# Side-chain requirements of a minibinder against the Obg domain

The target, the Obg domain of the GTPase Obg from Opitutus terrae: MFVDECVVKLQAGDGGRGCISFRREKYEPWGGPNGGDGGRGGDVILLGDDDTNNLVDYKYQPHWNAERGEHGLGKDQHGKDGAHRVLKMPLGTVVIDEATGKPVAEVVEDGQQIVLCKGGNGGWGNTHFKTATTRAPKRANDGHPGERGTYRLVLKSI

The starting design, an 89-residue minibinder: MSDDEEDDELLSAPNIERGVRILSALVAAVAADAGDPEEGRRLARRIKDSAYFVRNSRNPVFREYGKEDLKFALAFLRAADAERRRRRR

Modelled complex:
Amino acid sequence: MFVDECVVKLQAGDGGRGCISFRREKYEPWGGPNGGDGGRGGDVILLGDDDTNNLVDYKYQPHWNAERGEHGLGKDQHGKDGAHRVLKMPLGTVVIDEATGKPVAEVVEDGQQIVLCKGGNGGWGNTHFKTATTRAPKRANDGHPGERGTYRLVLKSI
Amino acid sequence: MSDDEEDDELLSAPNIERGVRILSALVAAVAADAGDPEEGRRLARRIKDSAYFVRNSRNPVFREYGKEDLKFALAFLRAADAERRRRRR
């Protein structure tokens, strides 16, 4: 079956939260902050592939997510970054943002990589607030959401 | 203009290259003093990623999140650099 147009829902990974944690020292009961940052969410990446020649796989599986970043941990341990989601695309595929109707990417070469949805940054852990004089923004500890959207994939014919 | 408003302007898309230069210099100073080159590299990568969002994201919400992330890094690094300088006096 040949499919030259379909709609997909794509979601990059959210960033993980930063950790709020404090040192527990045997000889210093007033330990300072040691929470690590959250990990970055994975991107959704389009990869041009000259061995792929239709969109049938996306017709039958239209939902694709990259992995979220893990939350930060104590002892200055940063959360693991989320894995990227790589989607192979036929050469000649045009990507249209379904909400706006505007083209946002075109896959033209084998091996071409396009970050279509960017993963969210991890939140800052409290290790960055080691002094009382450092003022944290309201969102310093939260992970940032990943980009997401609904896209129309159109394979141009010759 | 408040420090927050000045940082908003510095880290906006037209000015982001100057903002990145300032942040990179602060990372270098703070990381060298701490003797922690892996943390320095991690912070440098994060600054690059957030600056990319400010310059290039199609989503204005993501551009603003990139800017807010850089503002926090700038405030943190300025405080760390000021503490470093106080110890050297």

The site consists mainly of target loops. A glycine-rich stretch runs from K118 through N121 to W124, followed by helical H128 and F129, while D37, R40, H78 and the segment from H144 to E147 add a largely polar border. The binder covers this surface with helices 3 and 4. All structures and outcomes described here come from computation, and no affinity has been measured.

Each mutant combines several replacements in the binder and is compared with the running best from which it is made.

## The helical face over the target loops

The first mutant is R42F+R58Y+F72I. Binder R42 forms a salt bridge with target D37 and a hydrogen bond with H78, R58 grazes target Y151, and F72 rests on target W124, F129 and A140. Predicted binding is essentially unchanged, and the starting design is kept. F42 now lies against target D37 and H78, I72 retains target W124 and F129, and binder F76 also reaches W124; Y58 only brushes target D97. New packing may offset the lost polar bonds.

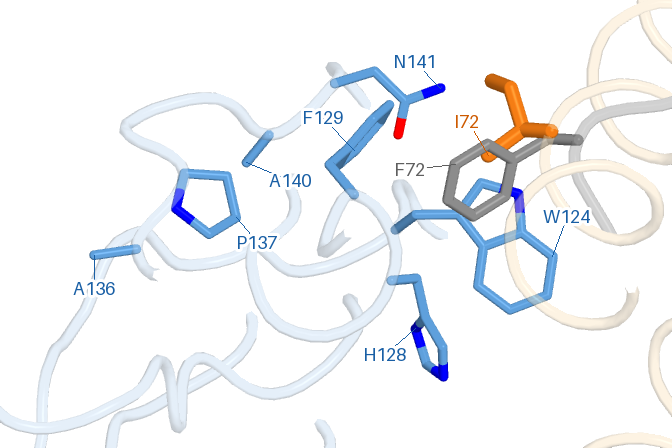
F72I, with the old side chain in gray, the new one in orange and target residues, including W124, F129 and A140, in blue. Here and below, any dashes link polar atoms that lie close in one sampled model; a bond that most other predictions lack is treated as absent in the text.

In F62N+D69L+A79S, the original F62 spreads over target K118, G119 and P145 to E147, D69 hydrogen-bonds to target W124, and A79 has no lasting contact. The mutant ranks far lower and is dropped. It cannot be placed reliably on the target, so its contacts are unknown. One plausible cause is that leucine cannot accept a hydrogen bond from the tryptophan.

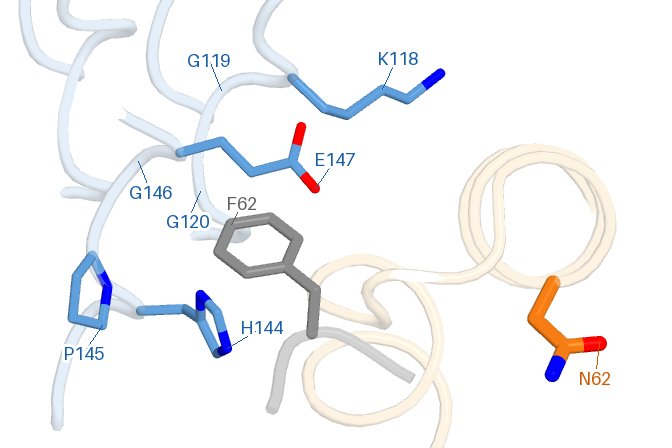
F62N, laid onto the earlier pose, near target K118, H144 and E147.

R46V+F53Y+R58M alters R46, which pairs with target D37, bonds to the G122 backbone and leans on W124. It also changes F53, on target K118, and the peripheral R58. Predicted binding is greatly reduced, leaving the starting design in place. No dependable complex emerges. Valine has neither the reach nor the charge of arginine, making R46V the leading suspect, although it is not tested alone.

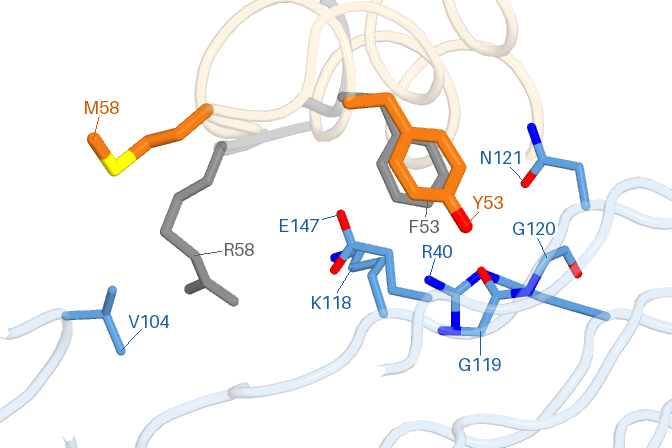
F53Y+R58M on the earlier pose, with target V104, K118 and E147.

## Around target N121 and W124

F62N+D69E+A73I replaces the ring lying between target K118 and E147, along with D69 and A73, which both touch target W124. This combination is expected to enhance affinity and becomes the running best. N62 hydrogen-bonds to target H144, E69 keeps the bond to target W124, and I73 sits against that same ring. Binder F53 gains target H144, while binder Y65 gives up target P145 for packing and a hydrogen bond at N121. The added polar bonds and the bulkier side chain at 73 may both help. Since F62N is accommodated here, D69L becomes the likelier cause of the second mutant's loss.

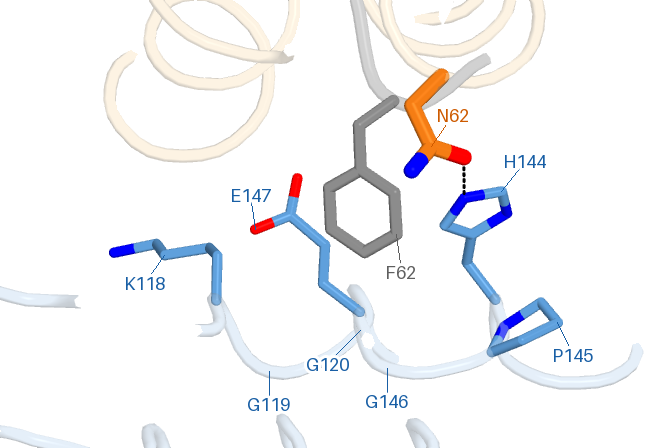
F62N among target K118, H144, P145 and E147.

Y65T+F72I+A80L changes that tyrosine, which now touches target N121 and H144, together with F72, now on target W124 and P137, and the noncontacting A80. It ranks far below the running best and is discarded. Its binding mode is unresolved. Because F72I was tolerated earlier, suspicion falls on Y65T: threonine has a hydroxyl but is probably too short to deliver it to target N121.

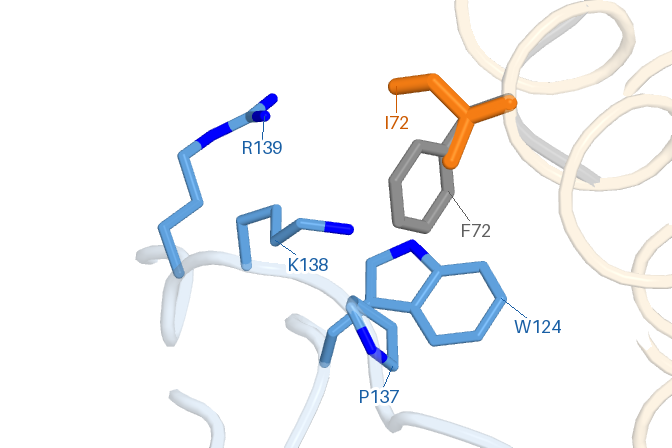
F72I on the earlier pose, beside target W124 and P137.

E39R+S50N+E69L involves polar residues on both helices. E39 hydrogen-bonds to target H128 and touches F129, S50 bonds to target N121, and E69 bonds to target W124. Affinity is expected to be sharply reduced, and nothing is carried forward. Without a trustworthy structure, charge reversal at 39, crowding at 50 and loss of the acceptor at 69 all remain possible causes.

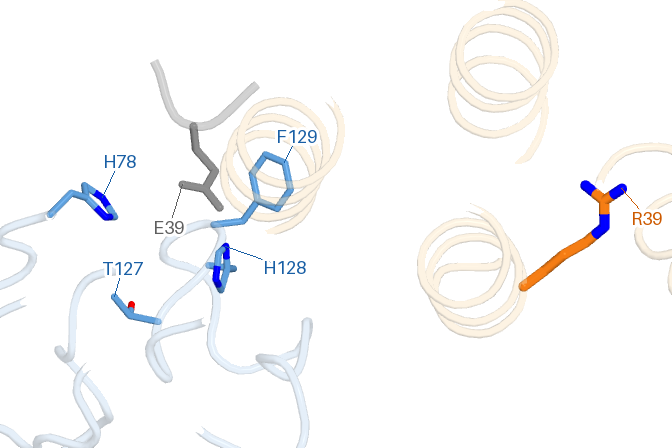
E39R on the earlier pose, near target H78, H128 and F129.

## The aromatic flanks

In G40Y+Y52F+R87Q, binder G40 lies just within reach of target F129, Y52 bonds to the backbone of target V115 and rests on K118, and R87 makes no regular contact. The ranking hardly moves, so the running best stands. F52 packs against target V115 and K118, whereas Y40 and Q87 engage nothing consistently. The hydroxyl at 52 appears dispensable when the ring remains.

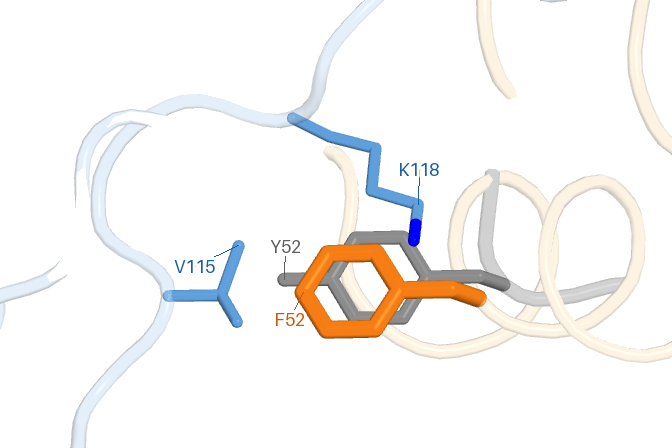
Y52F beside target V115 and K118.

S24N+F72Y+F76Y adds hydroxyls to F72, on target W124 and P137, and to F76, on target H128, F129 and T134; S24, in helix 2, is outside the interface. Predicted binding is about the same, and the mutant is not adopted. Y72 adds target F129, while Y76 keeps only target H128. This patch seems to accept either aromatic residue, with contacts simply redistributed.

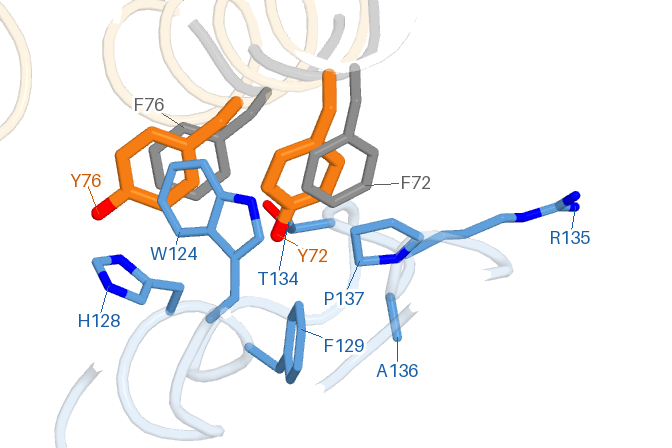
F72Y+F76Y with target W124, H128, F129 and P137.

E39L+F72M+F76L exchanges the same rings for nonaromatic side chains and replaces the glutamate bonded to target H128. The mutant ranks much lower and is set aside. M72 still meets target W124, P137 and A140, and L76 meets target W124 and F129, but L39 has no stable partner. Neither 39 nor 76 now touches target H128, suggesting that hydrophobic packing nearby cannot substitute for holding this histidine.

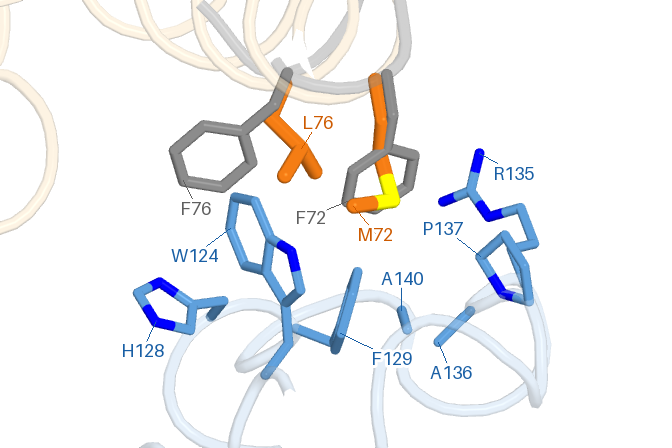
F72M+F76L with target W124, H128, F129 and A140.

F53A+E69N+A80E acts on F53, which covers target K118, H144 and E147, on E69, the partner of target W124, and on A80, which has no partner. Predicted binding is strongly reduced, and the running best is retained. The mutant has no well-defined position on the target. Alanine probably leaves a gap where the ring lay, and asparagine is a shorter, uncharged acceptor; their effects cannot be separated.

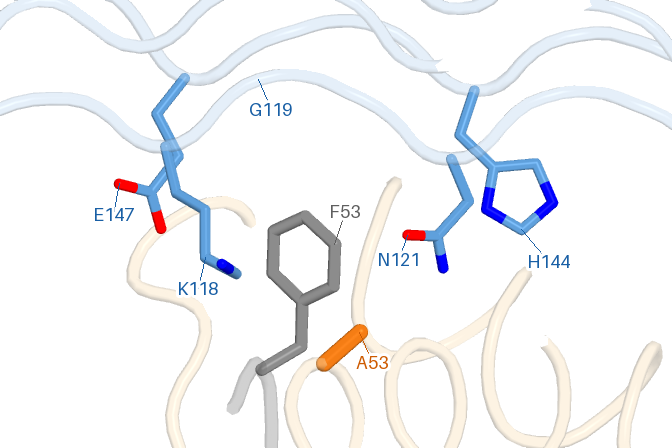
F53A near target K118, H144 and E147.

## The connecting loop and the interface rim

In R42L+R58E+Y65F, R42 bonds to and lies against target H78, R58 skims target D97 and V104, and Y65 hydrogen-bonds to target N121 while touching H144. These replacements are expected to reduce affinity greatly and are rejected. No reliable arrangement is found. Removing the Y65 hydroxyl would fit the loss seen with Y65T, but a negative charge near target D97, or leucine at 42, could also contribute.

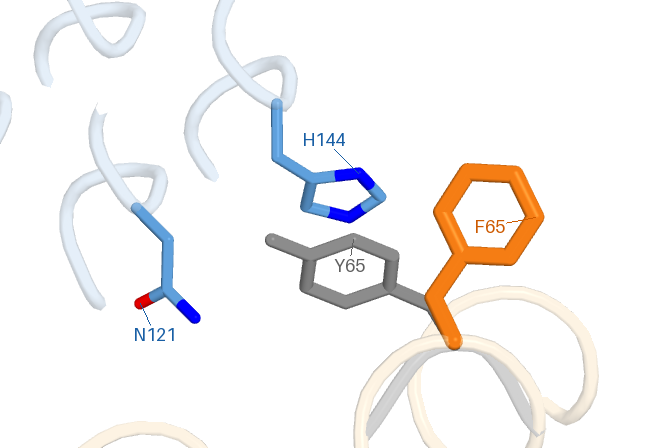
Y65F on the earlier pose, with target N121 and H144.

E39D+R58I+R87Q shortens the acid that contacts target H128 and F129, and changes the lightly engaged R58 and the unengaged R87. It ranks far lower and is not kept. The binder shifts: D39 has no consistent contact, I58 only grazes target D97, and binder N62 loses its bond to target H144. R87Q was tolerated before, so the likelier explanations are the shorter reach of aspartate or a branched residue disturbing the loop.

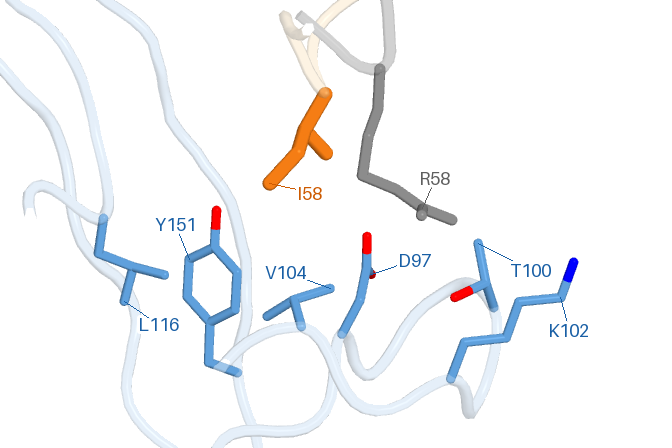
R58I near target D97, V104, L116 and Y151.

Y52F+V61A+F76Y removes the hydroxyl bonded to the target V115 backbone, trims the noncontacting V61, and adds a hydroxyl to the ring on target H128, F129 and T134. Predicted binding is improved, and this mutant becomes the running best. F52 rests on target V115 and K118, Y76 rests on target H128, and A61 remains out of contact. Binder D49 loses its salt bridge to target R40, and binder F72 leaves target P137. These changes do not explain the gain. Both aromatic replacements appeared in neutral mutants, so V61A or the combination may be responsible.

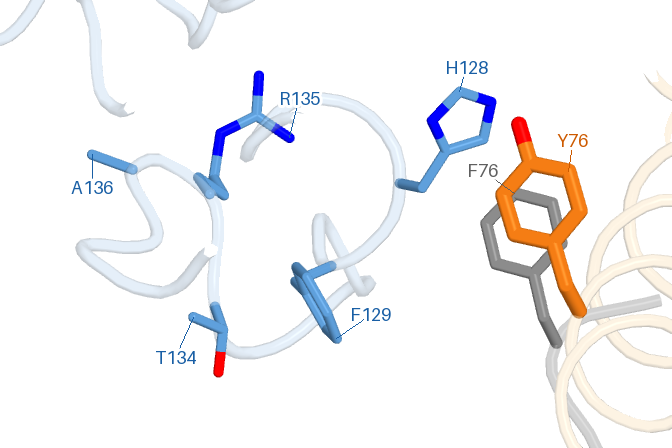
F76Y beside target H128, F129 and T134.

S50M+R58M+F72Y starts from a design in which R58 lies on target V104 and hydrogen-bonds to Y151 and the L116 backbone. S50 bonds to target N121, and F72 touches target W124, H128 and F129. A large reduction in affinity is expected, so the running best holds. The complex cannot be modelled with confidence. As F72Y was tolerated earlier, the methionines are the probable cause: neither can reproduce the original hydrogen bonds, and M50 may crowd target N121.

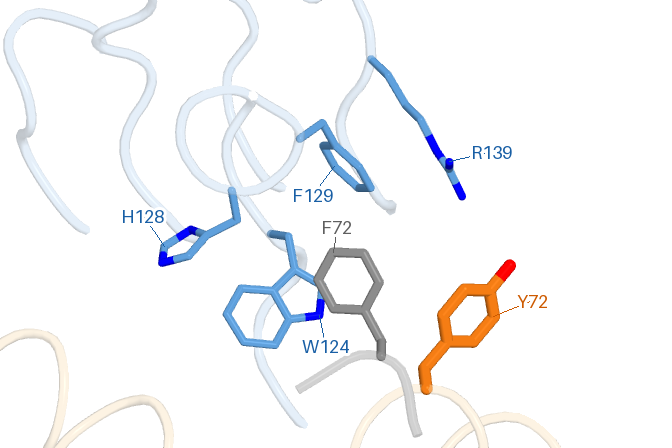
F72Y on the earlier pose, with target W124, H128 and F129.

E39H+E69P+F72H replaces the glutamates bonded to target H128 and W124, respectively, and the ring that touches both of those residues and F129. The mutant ranks far lower and is abandoned. Its placement is uncertain. Proline would remove the side-chain acceptor and probably distort helix 4, while the histidines supply neither a carboxylate at 39 nor a comparably hydrophobic surface at 72.

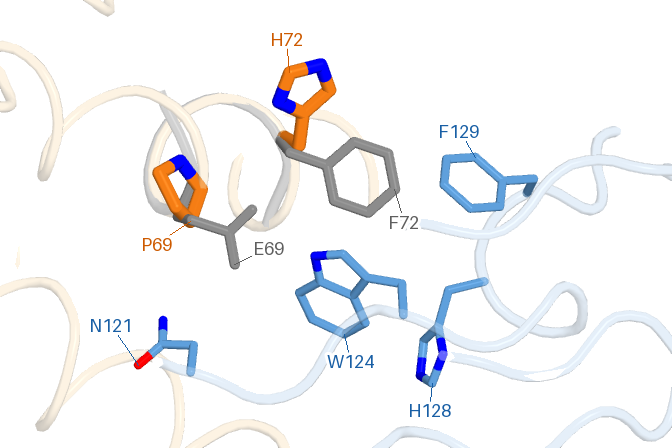
E69P+F72H on the earlier pose, with target N121, W124, H128 and F129.

## The interface as a whole

The best design overall carries F62N+D69E+A73I and Y52F+V61A+F76Y, and its predicted binding is greatly improved over the start.

Its sequence: MSDDEEDDELLSAPNIERGVRILSALVAAVAADAGDPEEGRRLARRIKDSAFFVRNSRNPANREYGKEELKFILAYLRAADAERRRRRR

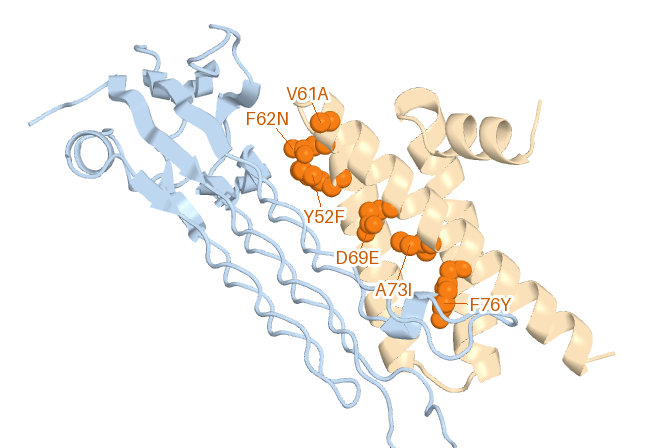
The whole final complex, with the target in pale blue, the binder in pale orange and side chains that differ from the start as orange spheres.

Because every mutant combines replacements, preferences at single positions remain inferences. At the centre, the predictions favor surrounding target W124 with hydrophobic side chains at binder positions 43, 72 and 73, plus a carboxylate at 69. Phenylalanine, tyrosine and isoleucine each appear acceptable at 72. They also favor binder R46, which links target D37 to the backbone of G122 and G123, and hydroxyls directed at target N121 from a small serine at 50 and a long tyrosine at 65.

On one flank, the favored pattern has aromatic rings at binder 52 and 53 against target K118, asparagine at 62 for target H144, and arginine at 58 reaching target L116 and Y151. On the other, it has glutamate at 39 and an aromatic ring at 76 holding target H128. Binder R42, R45, D49 and S57 complete the rim, meeting target H78, D81, K118 and E147, respectively.

The predictions disfavor combinations that shorten binder E39, R46, F53 or Y65, enlarge S50, or put an uncharged residue at 69. In general, they favor hydrophobic packing that leaves the hydrogen bonds to target N121, W124 and H128 in place.